# Substitutions in a nanobody directed at a SnoaL-like domain

A helical tyrosine is the most distinctive residue of the binding site on the target, a SnoaL-like domain-containing protein from Actinomycetes. The binder is a 124-residue nanobody. All structures and binding outcomes described here are computed, and none comes from an assay.

Target sequence: MSAAEVFAQVDRLDPDAMSALLAEDATMVFGNGDPLVGREAILAGNIAFLGYVKGLRHEIRREWTVGDTTVAETDVTYTRRDDKQVTVPAVSIWRVGGDGLITDFRVFYDPAPVFAP

Starting nanobody sequence: QVQLQESGGGLVQAGDSLRLSCAASGRTYLINRIGWFRQAPGKEREFVAGIKWKSGETHYADFVKGRFTISRDNVKNTVYLQMNSLKPEDTAVYYCAALLLPLRDVLEEYFLYWGQGTQVTVSS

Numbering runs sequentially along each chain rather than by an antibody scheme. That tyrosine, target Tyr52, lies in a largely nonpolar helical surface with Ala44, Ile47, Ala48, Phe49, Gly51 and Phe115. Target loops add Asn32, Asp34 and Leu36. The nanobody engages this site mainly through CDR3, with contributions from CDR1 and CDR2. Each variant is built on and compared with the current lead, initially the starting design.

## Leu100Tyr, Leu103Tyr and Tyr110Trp

In CDR3, Leu100 rests against target Ala48, while Leu103 and Tyr110 contact target Phe115. The backbones of Leu100 and Tyr110 also hydrogen-bond to target Tyr52. With all three substitutions present, the binder's hold is predicted to loosen greatly. The variant cannot be placed reliably on the target. Every side chain grows, so crowding is plausible, but no single substitution can be blamed.

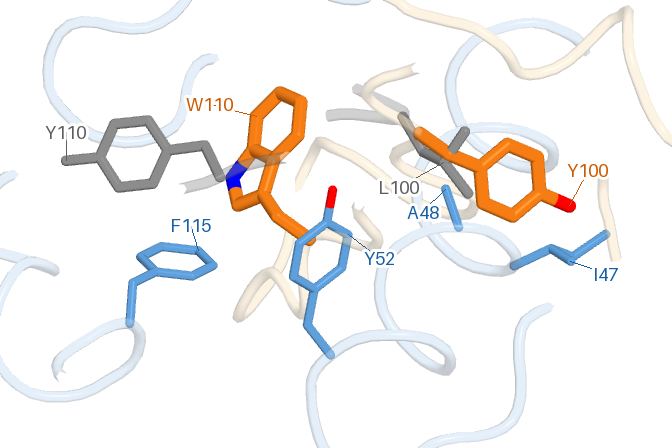
Tyr110Trp and Leu100Tyr are overlaid on the earlier design's pose near target Ile47, Ala48, Tyr52 and Phe115, with old side chains gray, new ones orange and target residues blue. Only one of the repeated predictions is pictured each time, with dashes for its possible hydrogen bonds; the description keeps to bonds found in a majority of the models.

## Leu30Val, Tyr110Phe and Leu112Tyr

Leu30 in CDR1 touches target Ala44 and Ile47. In CDR3, Tyr110 meets target Tyr52 and Phe115, and Leu112 lies against target Gly51 and Tyr52. With these substitutions in place, the binder is expected to bind far worse. No dependable binding geometry emerges, so the effects of shortening position 30, removing a hydroxyl at 110 and enlarging 112 cannot be separated.

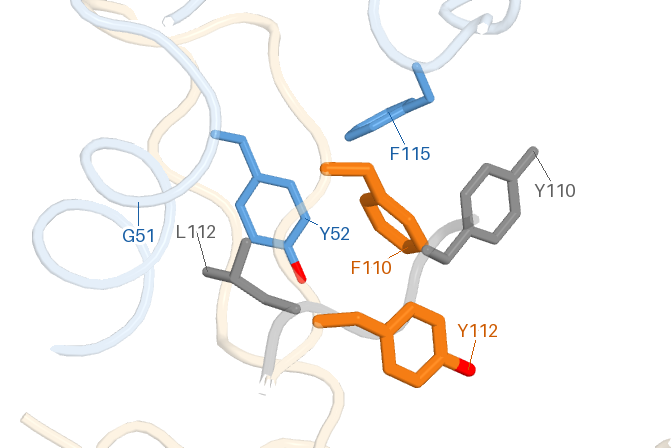
Tyr110Phe and Leu112Tyr are superimposed on the earlier pose beside target Gly51, Tyr52 and Phe115.

## Leu101Val

Leu101 in CDR3 nestles among target Ala48, Phe49, Tyr52 and Phe115. Predicted affinity for the valine variant declines from that of the current lead. Val101 retains Tyr52 and Phe115 but loses Ala48 and Phe49, although binder Leu30 now reaches Ala48. The shorter side chain probably underfills this hydrophobic hollow.

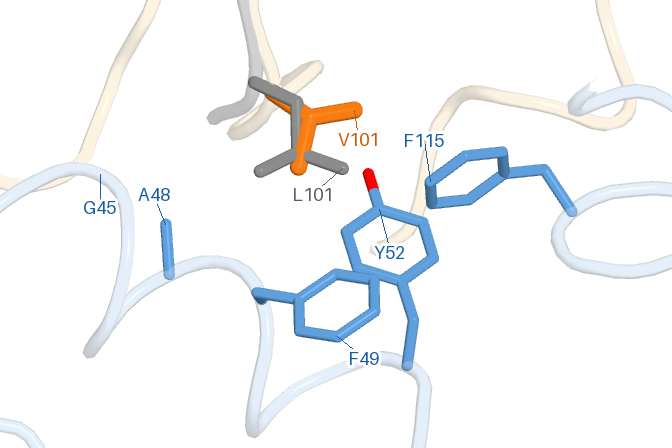
Leu101Val is shown with target Gly45, Ala48, Phe49, Tyr52 and Phe115.

## Lys52Arg, Leu101Trp and Tyr110Val

Binder Lys52 in CDR2 forms a salt bridge with target Asp34, Leu101 occupies the hollow, and Tyr110 contacts target Tyr52 and Phe115. As a result of these substitutions, much of the predicted affinity is lost. The variant's position on the target is uncertain. Arginine preserves the charge, whereas tryptophan may overfill the hollow and valine may fall short of Phe115, though none is tested alone.

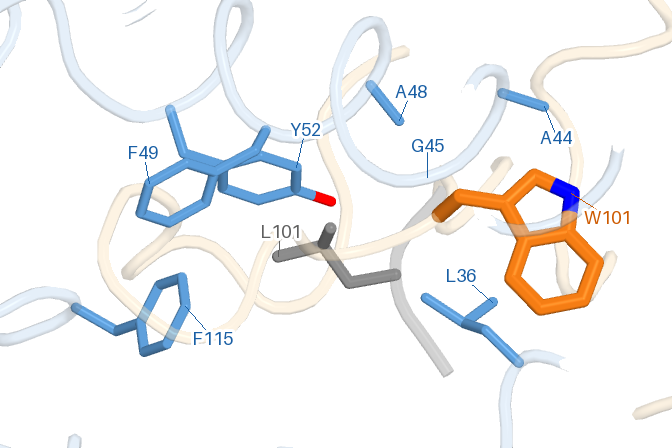
Leu101Trp is laid onto the earlier pose among target Leu36, Ala44, Gly45, Ala48, Phe49, Tyr52 and Phe115.

## Leu30Met

Leu30 spans target Ala44 and Ile47, about a helical turn apart. The modelled complex with the methionine variant is far less tight than that with the current lead. Met30 keeps Ile47 but exchanges Ala44 for Ala48. A flexible, unbranched chain may fit here less snugly than leucine, although this modest shift does not fully explain so large a decline.

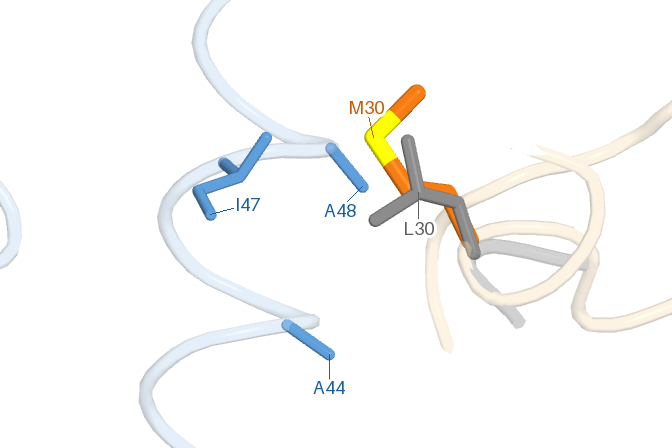
Leu30Met appears beside target Ala44, Ile47 and Ala48.

## Leu112Phe

Leu112 covers target Gly51 and Tyr52. With phenylalanine in its place, the binder's hold is expected to loosen sharply. No credible docked arrangement is found. Glycine lets a neighbouring side chain approach the helix backbone closely, and a rigid ring may not fit the space that leucine occupies.

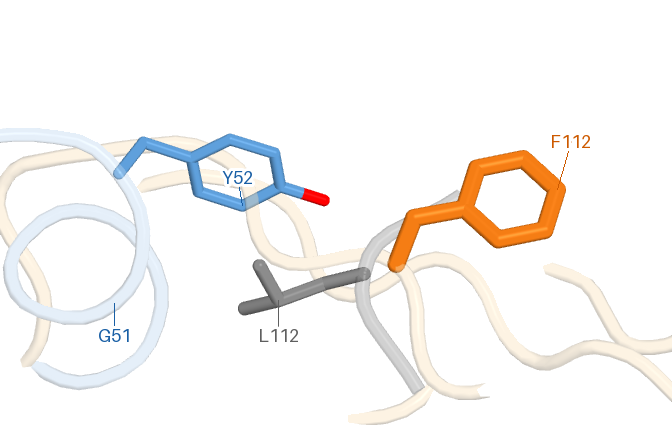
Leu112Phe is overlaid on the earlier pose next to target Gly51 and Tyr52.

## Asn32Tyr

Binder Asn32 in CDR1 makes no persistent contact with the target. With tyrosine at this position, the binder is predicted to bind better, and the variant becomes the current lead. Tyr32 lies against target Asp34 and hydrogen-bonds to it, while binder Arg104 gives up some contact with target Asn32. Tyrosine's greater reach probably brings a hydrogen-bond donor within range of the aspartate.

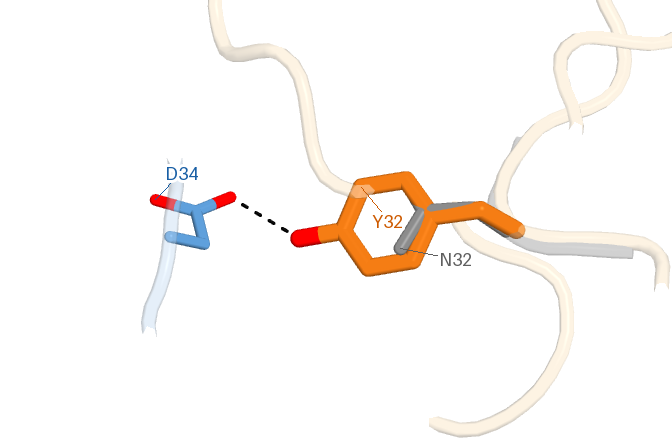
Binder Asn32Tyr is shown with target Asp34.

## Leu112Glu

In the new lead, Leu112 still contacts target Gly51 and Tyr52. Computed affinity with glutamate falls far below that of the current lead. The variant has no well-defined bound position. A carboxylate would probably shed water against this surface without finding a compensating charge.

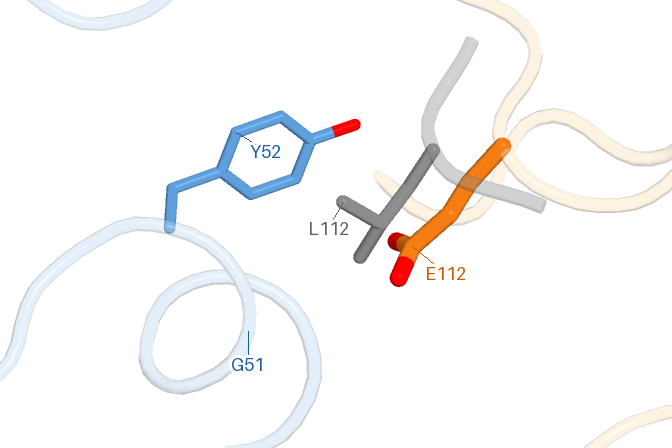
Leu112Glu is drawn with target Gly51 and Tyr52.

## Leu103Phe

Leu103 in CDR3 only grazes target Phe115 in the current lead. As a result of the phenylalanine substitution, predicted affinity is gained, and the variant is carried forward. Phe103 sits firmly against Phe115. Binder Arg104 also regains contact with target Asn32, and binder Glu109 meets target Pro117. The broader aromatic surface probably closes a gap that leucine leaves.

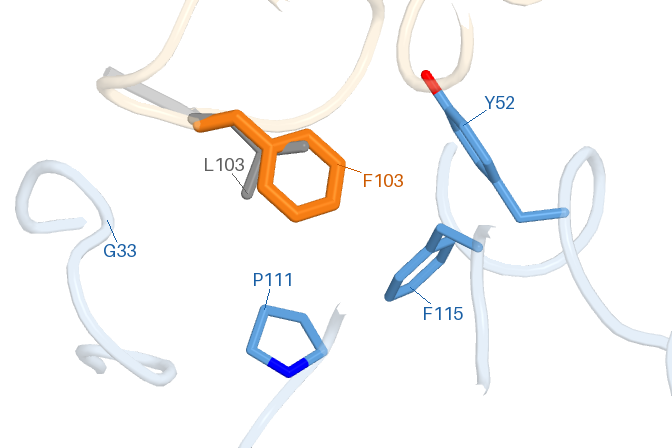
Leu103Phe is shown among target Gly33, Tyr52, Pro111 and Phe115.

## Leu30Trp

Leu30 continues to bridge target Ala44 and Ile47. The tryptophan variant is predicted to bind much less tightly than the current lead. Trp30 touches only Ile47, and binder Glu109 loses target Pro117. Like methionine, the bulky indole may be a poor match for the helix surface that leucine fits.

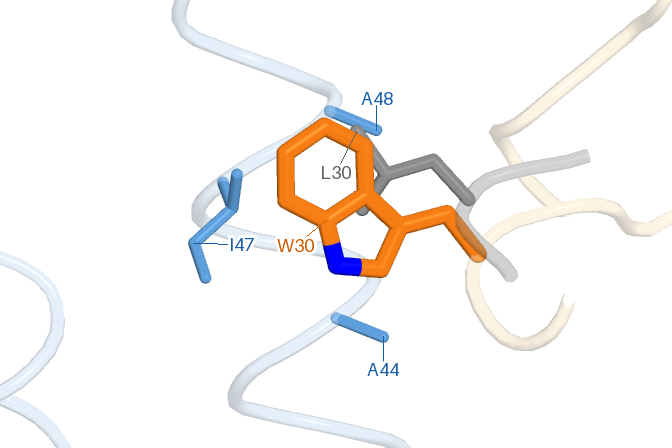
Leu30Trp appears with target Ala44, Ile47 and Ala48.

## Asp105Glu

Asp105 in CDR3 has no lasting target contact. With glutamate present, the binder's predicted hold stays about the same, and the lead is unchanged. Glu105 just brushes target Asn32. Lengthening a peripheral side chain while keeping its charge apparently adds little.

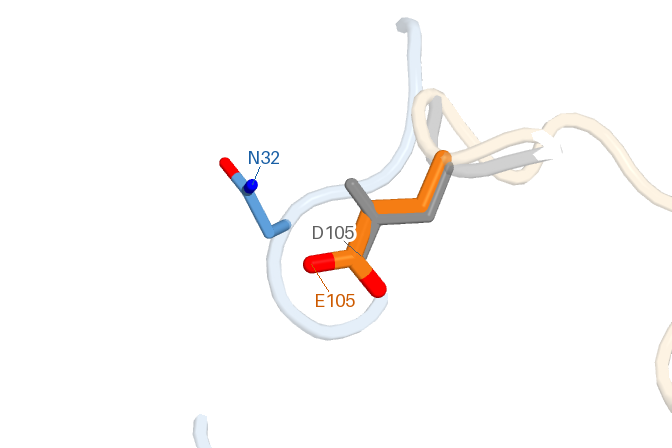
Asp105Glu is shown near target Asn32.

## Arg27Met, Leu30Phe and Arg104Asn

In CDR1, Arg27 skims target Ile47, and Leu30 contacts target Ala44 and Ile47. Arg104 in CDR3 lies against target Asn32, hydrogen-bonds to it and forms a salt bridge with target Asp34. With these substitutions in place, the binder is expected to bind far worse.

Met27 makes no stable contact, Phe30 retains leucine's partners, and Asn104 has only a hydrogen bond to the backbone of target Asn32. Binder Leu100 also loses side-chain packing with target Tyr52, and Glu109 separates from target Pro117. The missing salt bridge is a plausible cause, but the fit of Phe30 could matter as well.

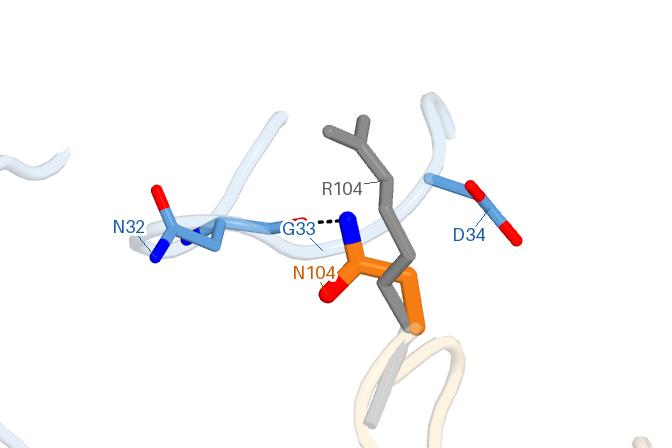
Arg104Asn is drawn beside target Asn32, Gly33 and Asp34.

## Arg27Leu, Leu99Met and Leu107Phe

Arg27 lightly touches target Ile47. In CDR3, Leu99 makes marginal contact with target Tyr52, and Leu107 has no regular target partner. Predicted affinity improves on the current lead, and all three substitutions are retained.

Met99 remains marginal, and neither Leu27 nor Phe107 contacts the target consistently. Elsewhere, binder Leu101 gains target Gly45 and loses Phe115, while Phe103 gains target Tyr52. The substituted residues' own contacts do not explain the gain, which may reflect a resettling of CDR3 and cannot be assigned to any one of them.

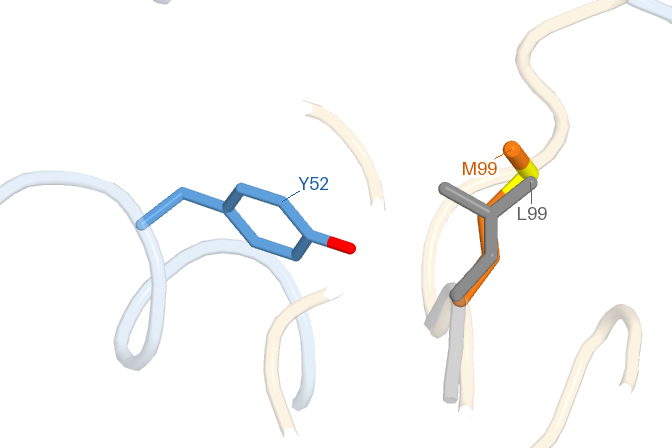
Leu99Met is shown with target Tyr52.

## Val106Leu

Val106 in CDR3 does not engage the target steadily. As a result of the leucine substitution, predicted affinity is neither appreciably gained nor lost, and valine is kept. Leu106 also stays clear of the target, so its extra carbon probably has nothing to bury against there.

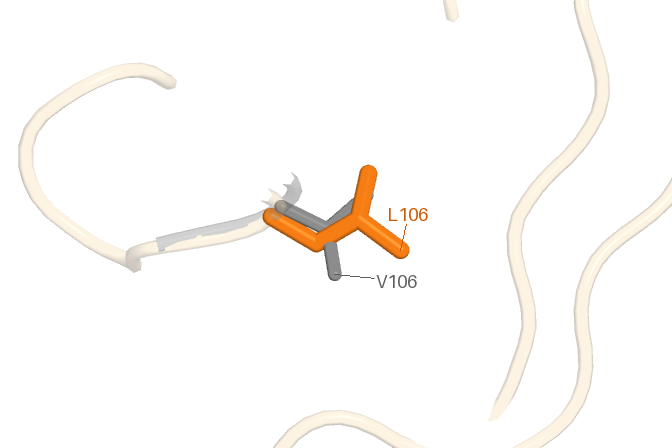
Val106Leu is shown alone, as no target residue is close enough to be drawn.

## Tyr32Leu, Leu100Met and Tyr110Trp

Binder Tyr32 hydrogen-bonds to target Asp34. Leu100 and Tyr110 contact target Ala48 and Phe115, respectively, and both bond to target Tyr52 through their backbones. The modelled complex with this variant is far less tight than that with the current lead. Its binding geometry is unresolved. Leucine cannot replace the Tyr32 hydrogen bond, and the other substitutions may disturb the backbone around target Tyr52, but their shares are unknown.

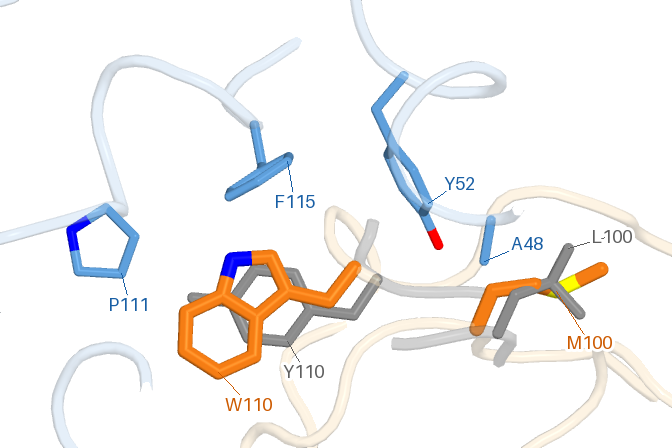
Tyr110Trp and Leu100Met are superimposed on or beside target Ala48, Tyr52, Pro111 and Phe115 in close-up.

## Leu112Tyr

Leu112 again starts against target Gly51 and Tyr52. With tyrosine as the only substitution, the binder's hold is predicted to loosen greatly. Tyr112 keeps Tyr52 but loses Gly51. Binder Leu101 shifts from target Gly45 back to Phe115, Phe103 loses target Tyr52, and binder Gln1 gains a hydrogen bond to the backbone of target Ile47. Together with phenylalanine and glutamate, this suggests that position 112 needs a compact, nonpolar side chain.

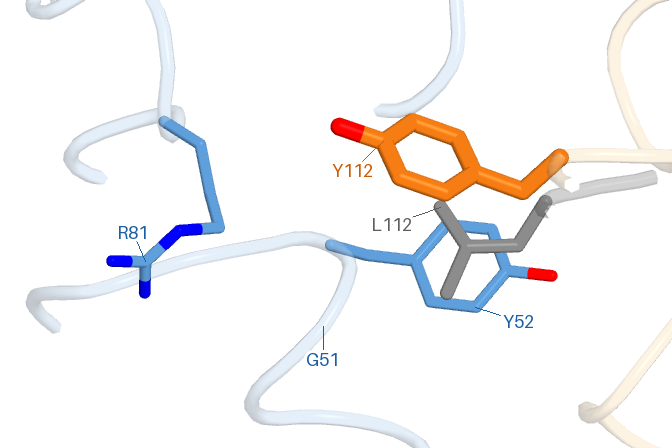
Leu112Tyr appears with target Gly51, Tyr52 and Arg81.

## Final design

The best design overall carries Arg27Leu, Asn32Tyr, Leu99Met, Leu103Phe and Leu107Phe. It is predicted to bind far better than the starting nanobody, and its interface is modelled with confidence.

Final nanobody sequence: QVQLQESGGGLVQAGDSLRLSCAASGLTYLIYRIGWFRQAPGKEREFVAGIKWKSGETHYADFVKGRFTISRDNVKNTVYLQMNSLKPEDTAVYYCAAMLLPFRDVFEEYFLYWGQGTQVTVSS

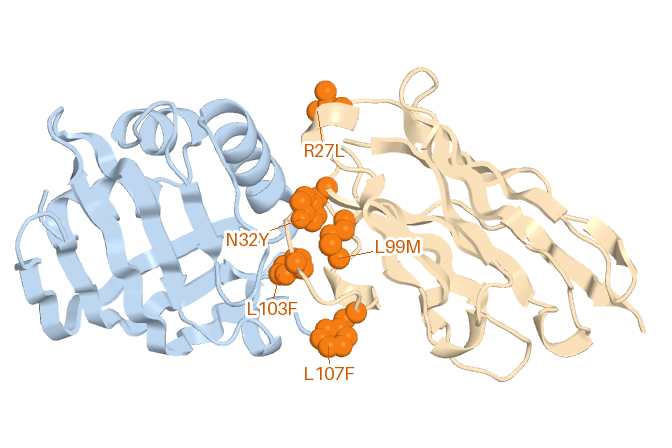
The whole final complex is shown with the target pale blue, the binder pale orange and the side chains that differ from the start as orange spheres.

## What the predictions favor

On the target's helical surface, the predictions favor leucine at binder position 30 against Ala44 and Ile47, at 101 among Gly45, Ala48, Phe49 and Tyr52, and at 112 over Gly51 and Tyr52. Position 103 benefits from phenylalanine, which reaches target Phe115 and Tyr52. Leu100 and Tyr110 supply backbone hydrogen bonds to target Tyr52 and seem worth preserving, although neither is varied alone.

At the target's loop, the favored design surrounds Asp34 with a hydrogen bond from Tyr32, salt bridges from Lys52 and Arg104, and a backbone hydrogen bond from Pro102, which also touches target Leu36. Conservative substitutions at binder positions 105 and 106 make little predicted difference. The predictions argue against shortening Leu101, replacing Leu30 with methionine or tryptophan, and placing an aromatic ring or negative charge at 112. Added bulk appears useful where a side chain falls short of a partner, and costly where leucine already fits.